A binder at this site on a bacterial anti-sigma factor antagonist had two kinds of chemistry to satisfy. The edge of a β-strand offered backbone groups for hydrogen bonding, while the helix beside it presented a mixture of hydrophobic and charged side chains. The binder was a nanobody, numbered here sequentially along its chain and not by an antibody scheme. All structures and binding outcomes were computational estimates, and none was measured.

Target sequence: MAMRGSLVIGLNTDLDHHLADEIREVIDEVVEERGIRSIIFDFSKVTFMDSSGIGLIMGRYKKMHRTGRIAIVSPCRNVERILQISGLYKIVTVFGELGEAIESCEVHDDQICAGGGRNNAKY

Starting nanobody: QVQLQESGGGLVQAGGSLRLSCAASGSISASASWGWYRQAPGKQREFVAISLQHFTLYAGSVKGRFTISRDNAKNTVYLQMNSLEPEDTAVYYCNVDQDGDEYWGQGTQVTVSA

The predicted pose of the binder on its target:
Amino acid sequence: MAMRGSLVIGLNTDLDHHLADEIREVIDEVVEERGIRSIIFDFSKVTFMDSSGIGLIMGRYKKMHRTGRIAIVSPCRNVERILQISGLYKIVTVFGELGEAIESCEVHDDQICAGGGRNNAKY
Amino acid sequence: QVQLQESGGGLVQAGGSLRLSCAASGSISASASWGWYRQAPGKQREFVAISLQHFTLYAGSVKGRFTISRDNAKNTVYLQMNSLEPEDTAVYYCNVDQDGDEYWGQGTQVTVSA
């Protein structure tokens, strides 16, 4: 049963290797079985992310073979710094609020912008 | 043996709210996943929300409007549904997955009128 759409992941704690492992086990099944094209990570409760979190995000980008999109919502300054240093800004889009991320991912699902030039732009 | 009983469904006008409940009989591990799924007429069952021990998952179409929560003391999971739209009309099913054993409720109807 394949469904197009986005998956929102609400992180209830910092993204360390324990949480990254739990998420990986669940997400890989859901993404493959449901045809998910966008993953939105809600970082509003997150103050820290280590290399395991970076690996989780990069690994999911690779699994979607560049046809999917990854969004990060409400990252704090520490996480923004990690995104810059790790190079993740090349593969994720950052939003200040969850609603913006959901609208953006649904618009890019298959779509045509009414006159906007965003089809060929980064993010 | 685990049995699930949903409640809280009904008829509501667009823009309204409903709160679904799913109570479990039997022992549920803290590491079990609780989920809500829905099936509209003529469509395949789709994922709505899943609560795990340390994180939650939502279908993007419902995030911001629906909130899953649990009350471990009552062995119950809830789905708060706000800003309902006619497209949310469906039978909503509760699901628990515990150590590879999957349990389903019988479903509760939600109907959202224009």

In the starting model, the nanobody's CDR2 region ran along the target strand. His54, Thr56, Tyr58 and framework Gly60 made backbone hydrogen bonds to target Asn12, Gly10, Val8 and Ser6, respectively. Between these rungs, binder Phe55 rested on the target helix and Leu57 on the strand. From the framework, Phe47 met target Leu7, and Lys63 lay against target Val8, Leu98 and Ile102. Each candidate was built on the best design so far, called the baseline, and compared with it.

The first candidate combined T56L and L57Y in CDR2, which weakened the predicted association relative to the baseline. Binder Thr56 had paired with target Gly10, and Leu57 had lain against target Leu7 and Ile9, but the variant could not be placed reliably. Tyrosine may have been too bulky, or losing threonine, a good strand former, may have loosened the pairing. The two changes could not be judged separately.

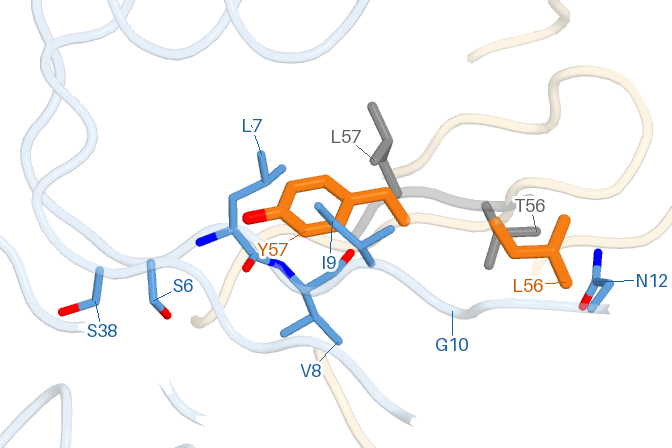
T56L and L57Y are laid onto the earlier pose near target Leu7, Ile9 and Gly10, with old side chains in gray, new ones in orange and target residues in blue. Here and below, any dashes link polar atoms that lie close in one sampled model; only those that persist from model to model count as bonds in the text.

Predicted binding under L57Q was impaired. Again no dependable pose emerged to replace leucine's contacts with target Leu7 and Ile9. A polar amide is costly to bury among hydrocarbon side chains, which probably made glutamine a poor match.

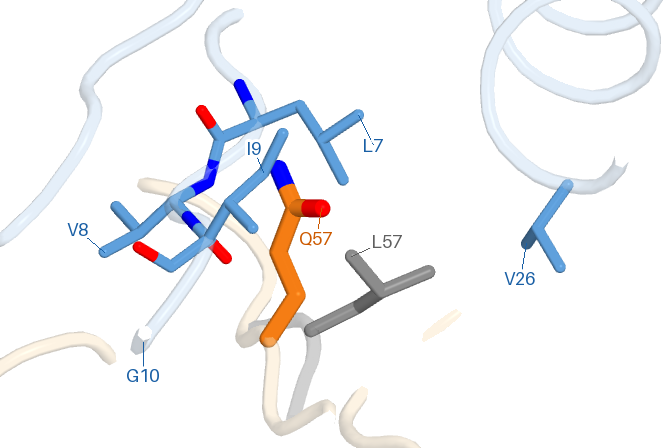
L57Q is laid onto the earlier pose beside target Leu7, Ile9 and Val26.

The L57M mutant was expected to bind far more avidly than the baseline. Methionine kept the contacts with target Leu7 and Ile9 and also reached Val26 on the helix. Nonpolar like leucine, but longer and unbranched, it seemed able to bridge strand and helix. This candidate became the baseline.

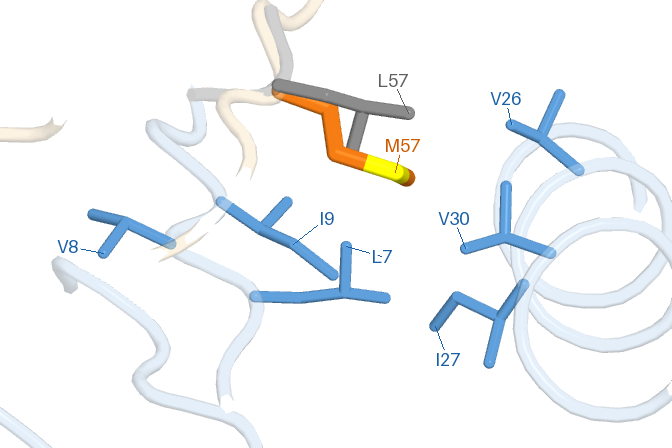
L57M is shown with target Leu7, Ile9, Val26, Ile27 and Val30.

Q53E, in CDR2, did not appreciably alter the predicted association. Glutamine and glutamate both only grazed target Asn12, so the added charge presumably had little to act on. Gln53 was retained.

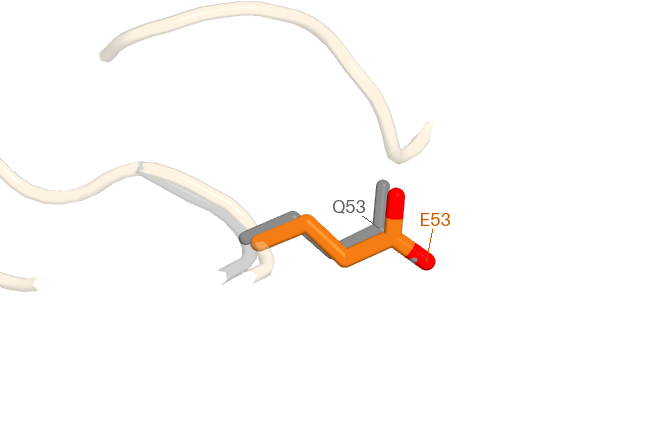
Q53E is shown with no target residue close enough to draw.

With S33T in CDR1 and M57A in CDR2, modelled binding was severely impaired. Binder Ser33 had made no lasting contact, whereas Met57 had linked target Leu7, Ile9 and Val26, and the variant had no credible pose. Shrinking that side chain to a methyl group was the likelier cause, although S33T was not tested alone.

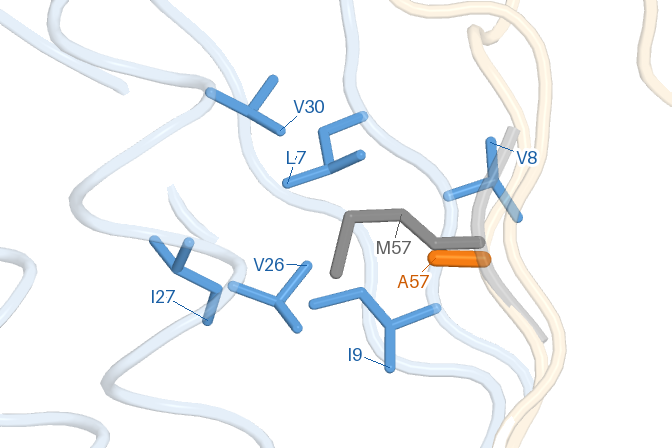
M57A is shown with target Leu7, Ile9, Val26, Ile27 and Val30.

A mutant carrying F55Y and Y58D, both in CDR2, was predicted to bind less avidly than the baseline. Binder Phe55 had covered target Leu11, Leu19, Glu22, Ile23 and Val26. Tyrosine kept all but Val26, while Met57 picked up target Ile23. Asp58 preserved the backbone bond to target Val8, but aspartate is a poor strand former and may have strained the pairing. This comparison could not assign the loss to either change.

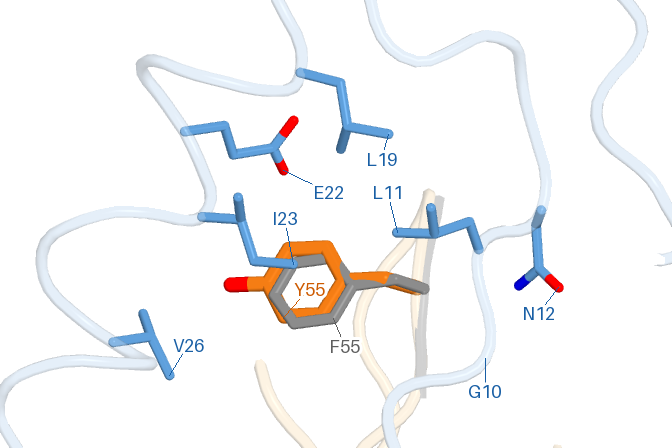
F55Y is shown with target Leu11, Leu19, Glu22, Ile23 and Val26.

Relative to the baseline, I50R in CDR2 together with D97K in CDR3 strengthened the computed association. Neither original residue had touched the target consistently. Arg50 now lay against target Val26, and Lys97 formed a salt bridge with target Glu29. Added positive charge plausibly suited a helix bearing Glu22, Glu29 and Glu33, though neither change could be credited alone. Both entered the baseline.

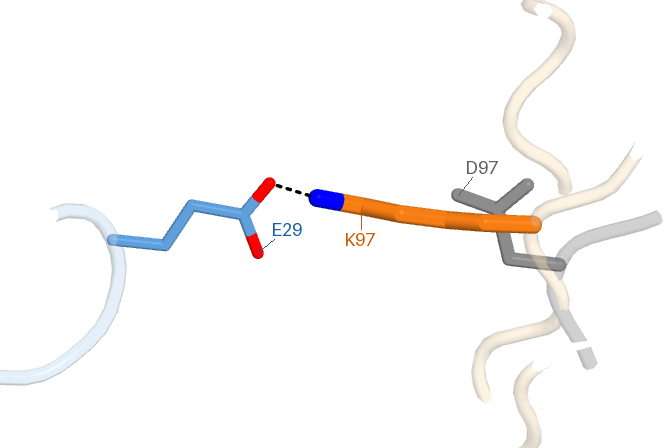
D97K is shown with target Glu29.

Predicted binding under F55K was greatly impaired. The phenyl ring had sat on target Leu11, Leu19, Glu22, Ile23 and Val26, and with lysine the complex could no longer be modelled with confidence. Despite the nearby glutamate, a flexible, charged chain was apparently no substitute for a ring on this mostly hydrophobic patch.

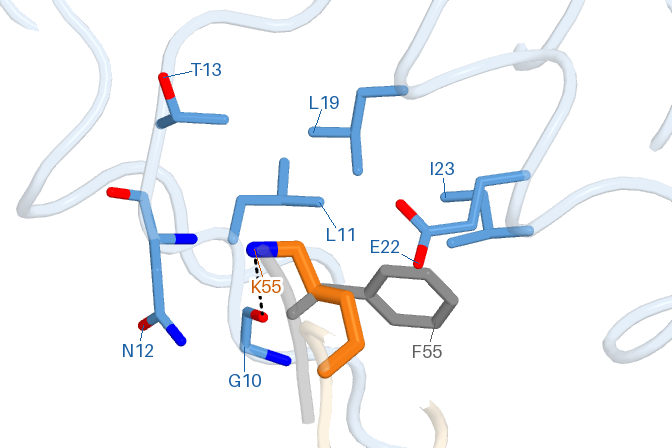
F55K is shown with target Leu11, Leu19, Glu22 and Ile23.

The L52G mutant, altered in CDR2, was expected to bind more avidly than the baseline. Leucine had rested on target Val26, whereas glycine merely brushed Glu22, and the neighboring contacts shifted. Binder Met57 gained target Ile23 and Ile27, while Phe55 gave up Leu11, Leu19 and Val26. Removing the side chain may have freed the loop to seat methionine more deeply against the helix. Gly52 was carried forward.

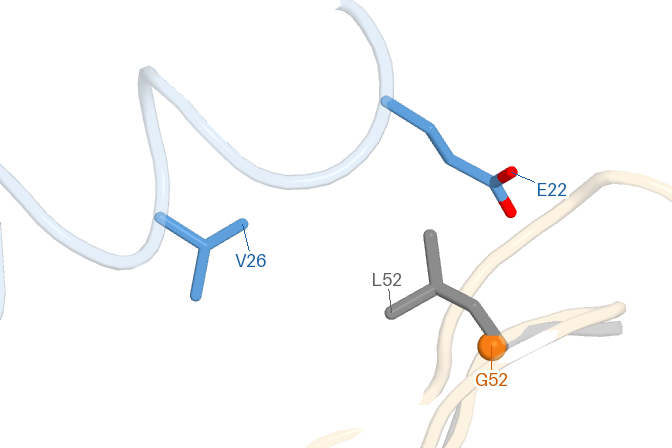
L52G is shown with target Glu22 and Val26.

G52A weakened the predicted association relative to this new baseline. Alanine lost glycine's faint touch on target Glu22 and made no stable contact of its own. Binder Phe55 recovered target Leu11 and Val26, but Met57 withdrew from Ile23 and Ile27. Since both leucine and alanine fared worse than glycine, the position seemed to need either the empty space or glycine's backbone freedom.

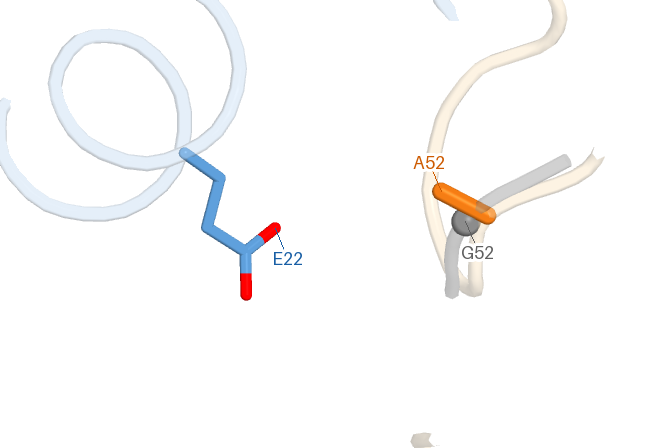
G52A is shown with target Glu22.

Modelled binding was essentially preserved under A30V in CDR1 and D101G in CDR3. Neither position engaged the target before or after, which probably explained the indifference. The baseline stayed as it was.

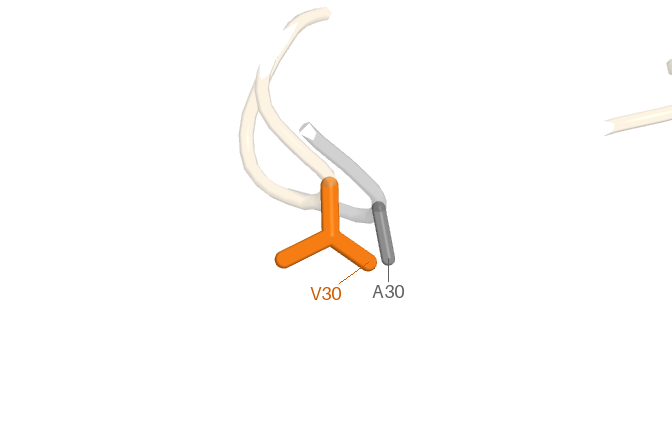
A30V is shown with no target residue near enough to include.

The H54S mutant, in CDR2, was predicted to bind about as well as the baseline. Serine kept the backbone pairing with target Asn12, lost histidine's contact with Thr13 and gained a hydrogen bond to Glu22 involving the backbone. The exchange appeared roughly even, and main-chain pairing does not require a particular side chain. His54 remained.

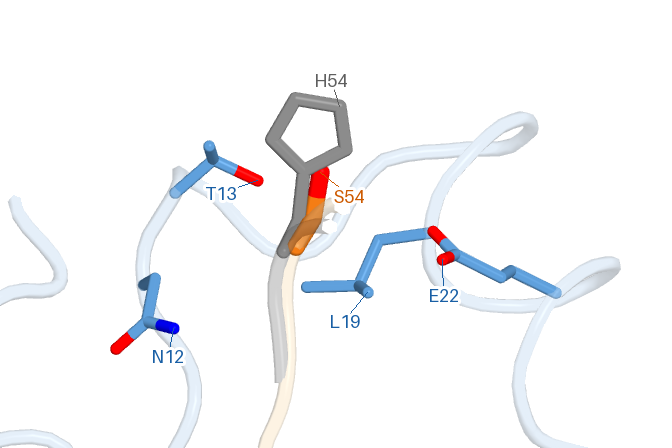
H54S is shown with target Asn12, Thr13, Leu19 and Glu22.

S31N, in CDR1, left the computed association much the same. One small polar residue replaced another, neither held any contact with the target, and the change was not kept.

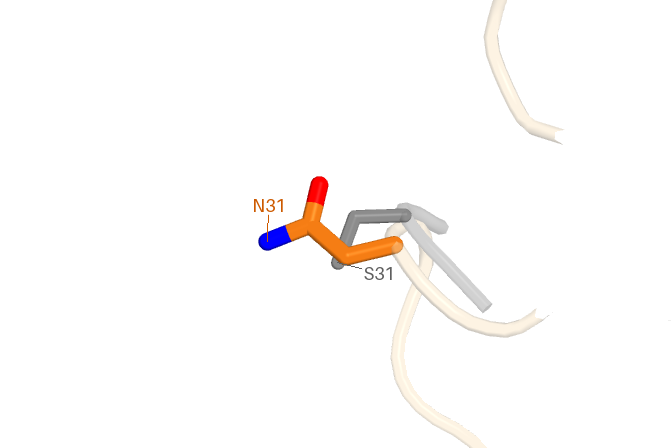
S31N is shown with no target residue within drawing range.

Predicted binding under F55Y, this time alone, was preserved. Tyrosine lay on target Glu22 and Ile23 just as phenylalanine had, so the extra hydroxyl seemed to be tolerated. That cast suspicion on Y58D in the earlier pair, although the baseline had changed in between. Phe55 stayed.

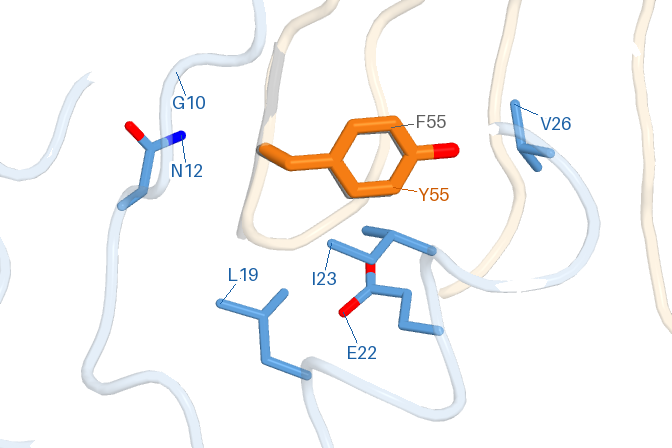
F55Y is shown with target Leu19, Glu22, Ile23 and Val26.

The S31M mutant was expected to bind much as the baseline did. Even this longer, nonpolar side chain found no steady partner on the target, suggesting that the position lay outside the interface. Ser31 was retained.

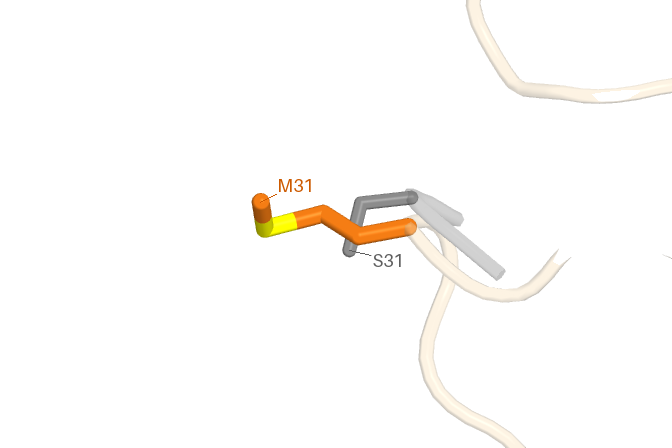
S31M is shown without target residues, none being close enough.

Relative to the baseline, A59V in CDR2 made no real difference to the predicted association. Alanine had just skimmed target Ser6, while valine leaned on target Arg34. A small contact with a flexible, charged side chain may have offered little, and the change was not adopted.

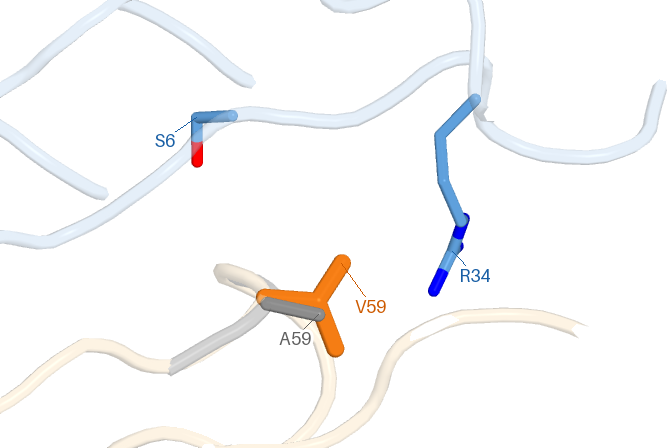
A59V is shown with target Ser6 and Arg34.

Modelled binding under F55I was sharply impaired. Isoleucine kept phenylalanine's contacts with target Glu22 and Ile23 and even added Leu19, but binder Met57 lost Ile23 and Ile27. A β-branched side chain may have seated the loop differently from a flat ring. With tyrosine tolerated and lysine also faring badly, the position appeared to need aromatic shape as well as nonpolar surface.

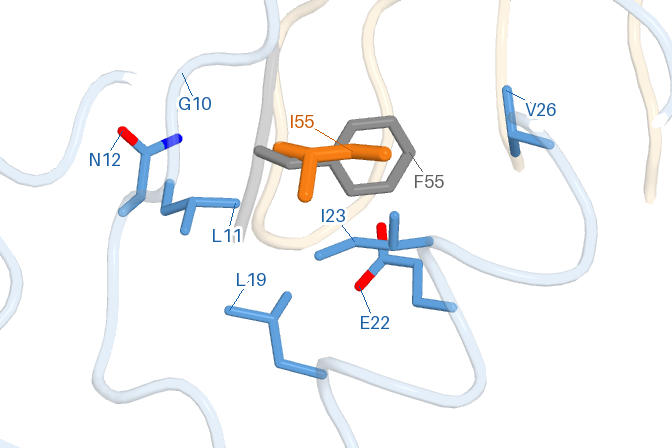
F55I is shown with target Leu19, Glu22, Ile23 and Val26.

The best design overall carried I50R, L52G, L57M and D97K. Its interface was modelled with confidence, and it was predicted to bind far better than the starting nanobody.

Final nanobody: QVQLQESGGGLVQAGGSLRLSCAASGSISASASWGWYRQAPGKQREFVARSGQHFTMYAGSVKGRFTISRDNAKNTVYLQMNSLEPEDTAVYYCNVKQDGDEYWGQGTQVTVSA

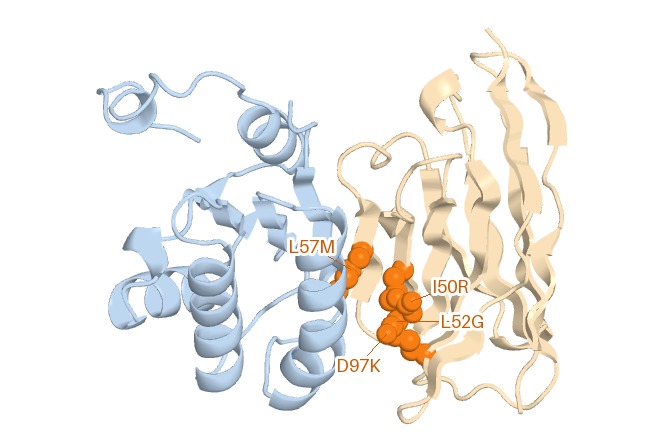
The whole final complex is shown with the target in pale blue, the binder in pale orange and the side chains that differ from the start as orange spheres.

Taken together, the predictions favored a binder that paired its backbone with the target strand at positions 54, 56, 58 and 60 and filled the hydrophobic surface between strand and helix. Position 57 did best with a long, flexible, nonpolar side chain, methionine, spanning target Leu7, Ile9, Ile23, Val26 and Ile27. Position 55 needed an aromatic ring over target Glu22 and Ile23, and position 52 did best as glycine. Arg50 and Lys97 were favored as a pair, meeting target Val26 and Glu29. Framework Glu46, Phe47 and Lys63 added contacts but were never varied, and the changes tried at 30, 31, 53, 54, 59 and 101 made little difference.

The predictions argued against glutamine at 57, lysine or isoleucine at 55, and even a small side chain at 52. Alanine or tyrosine at 57, leucine at 56 and aspartate at 58 also warranted caution, though each was seen only alongside another change. Extra contacts at one position were not enough in themselves, and the favored arrangement kept the aromatic ring in place while letting Met57 reach across to the helix.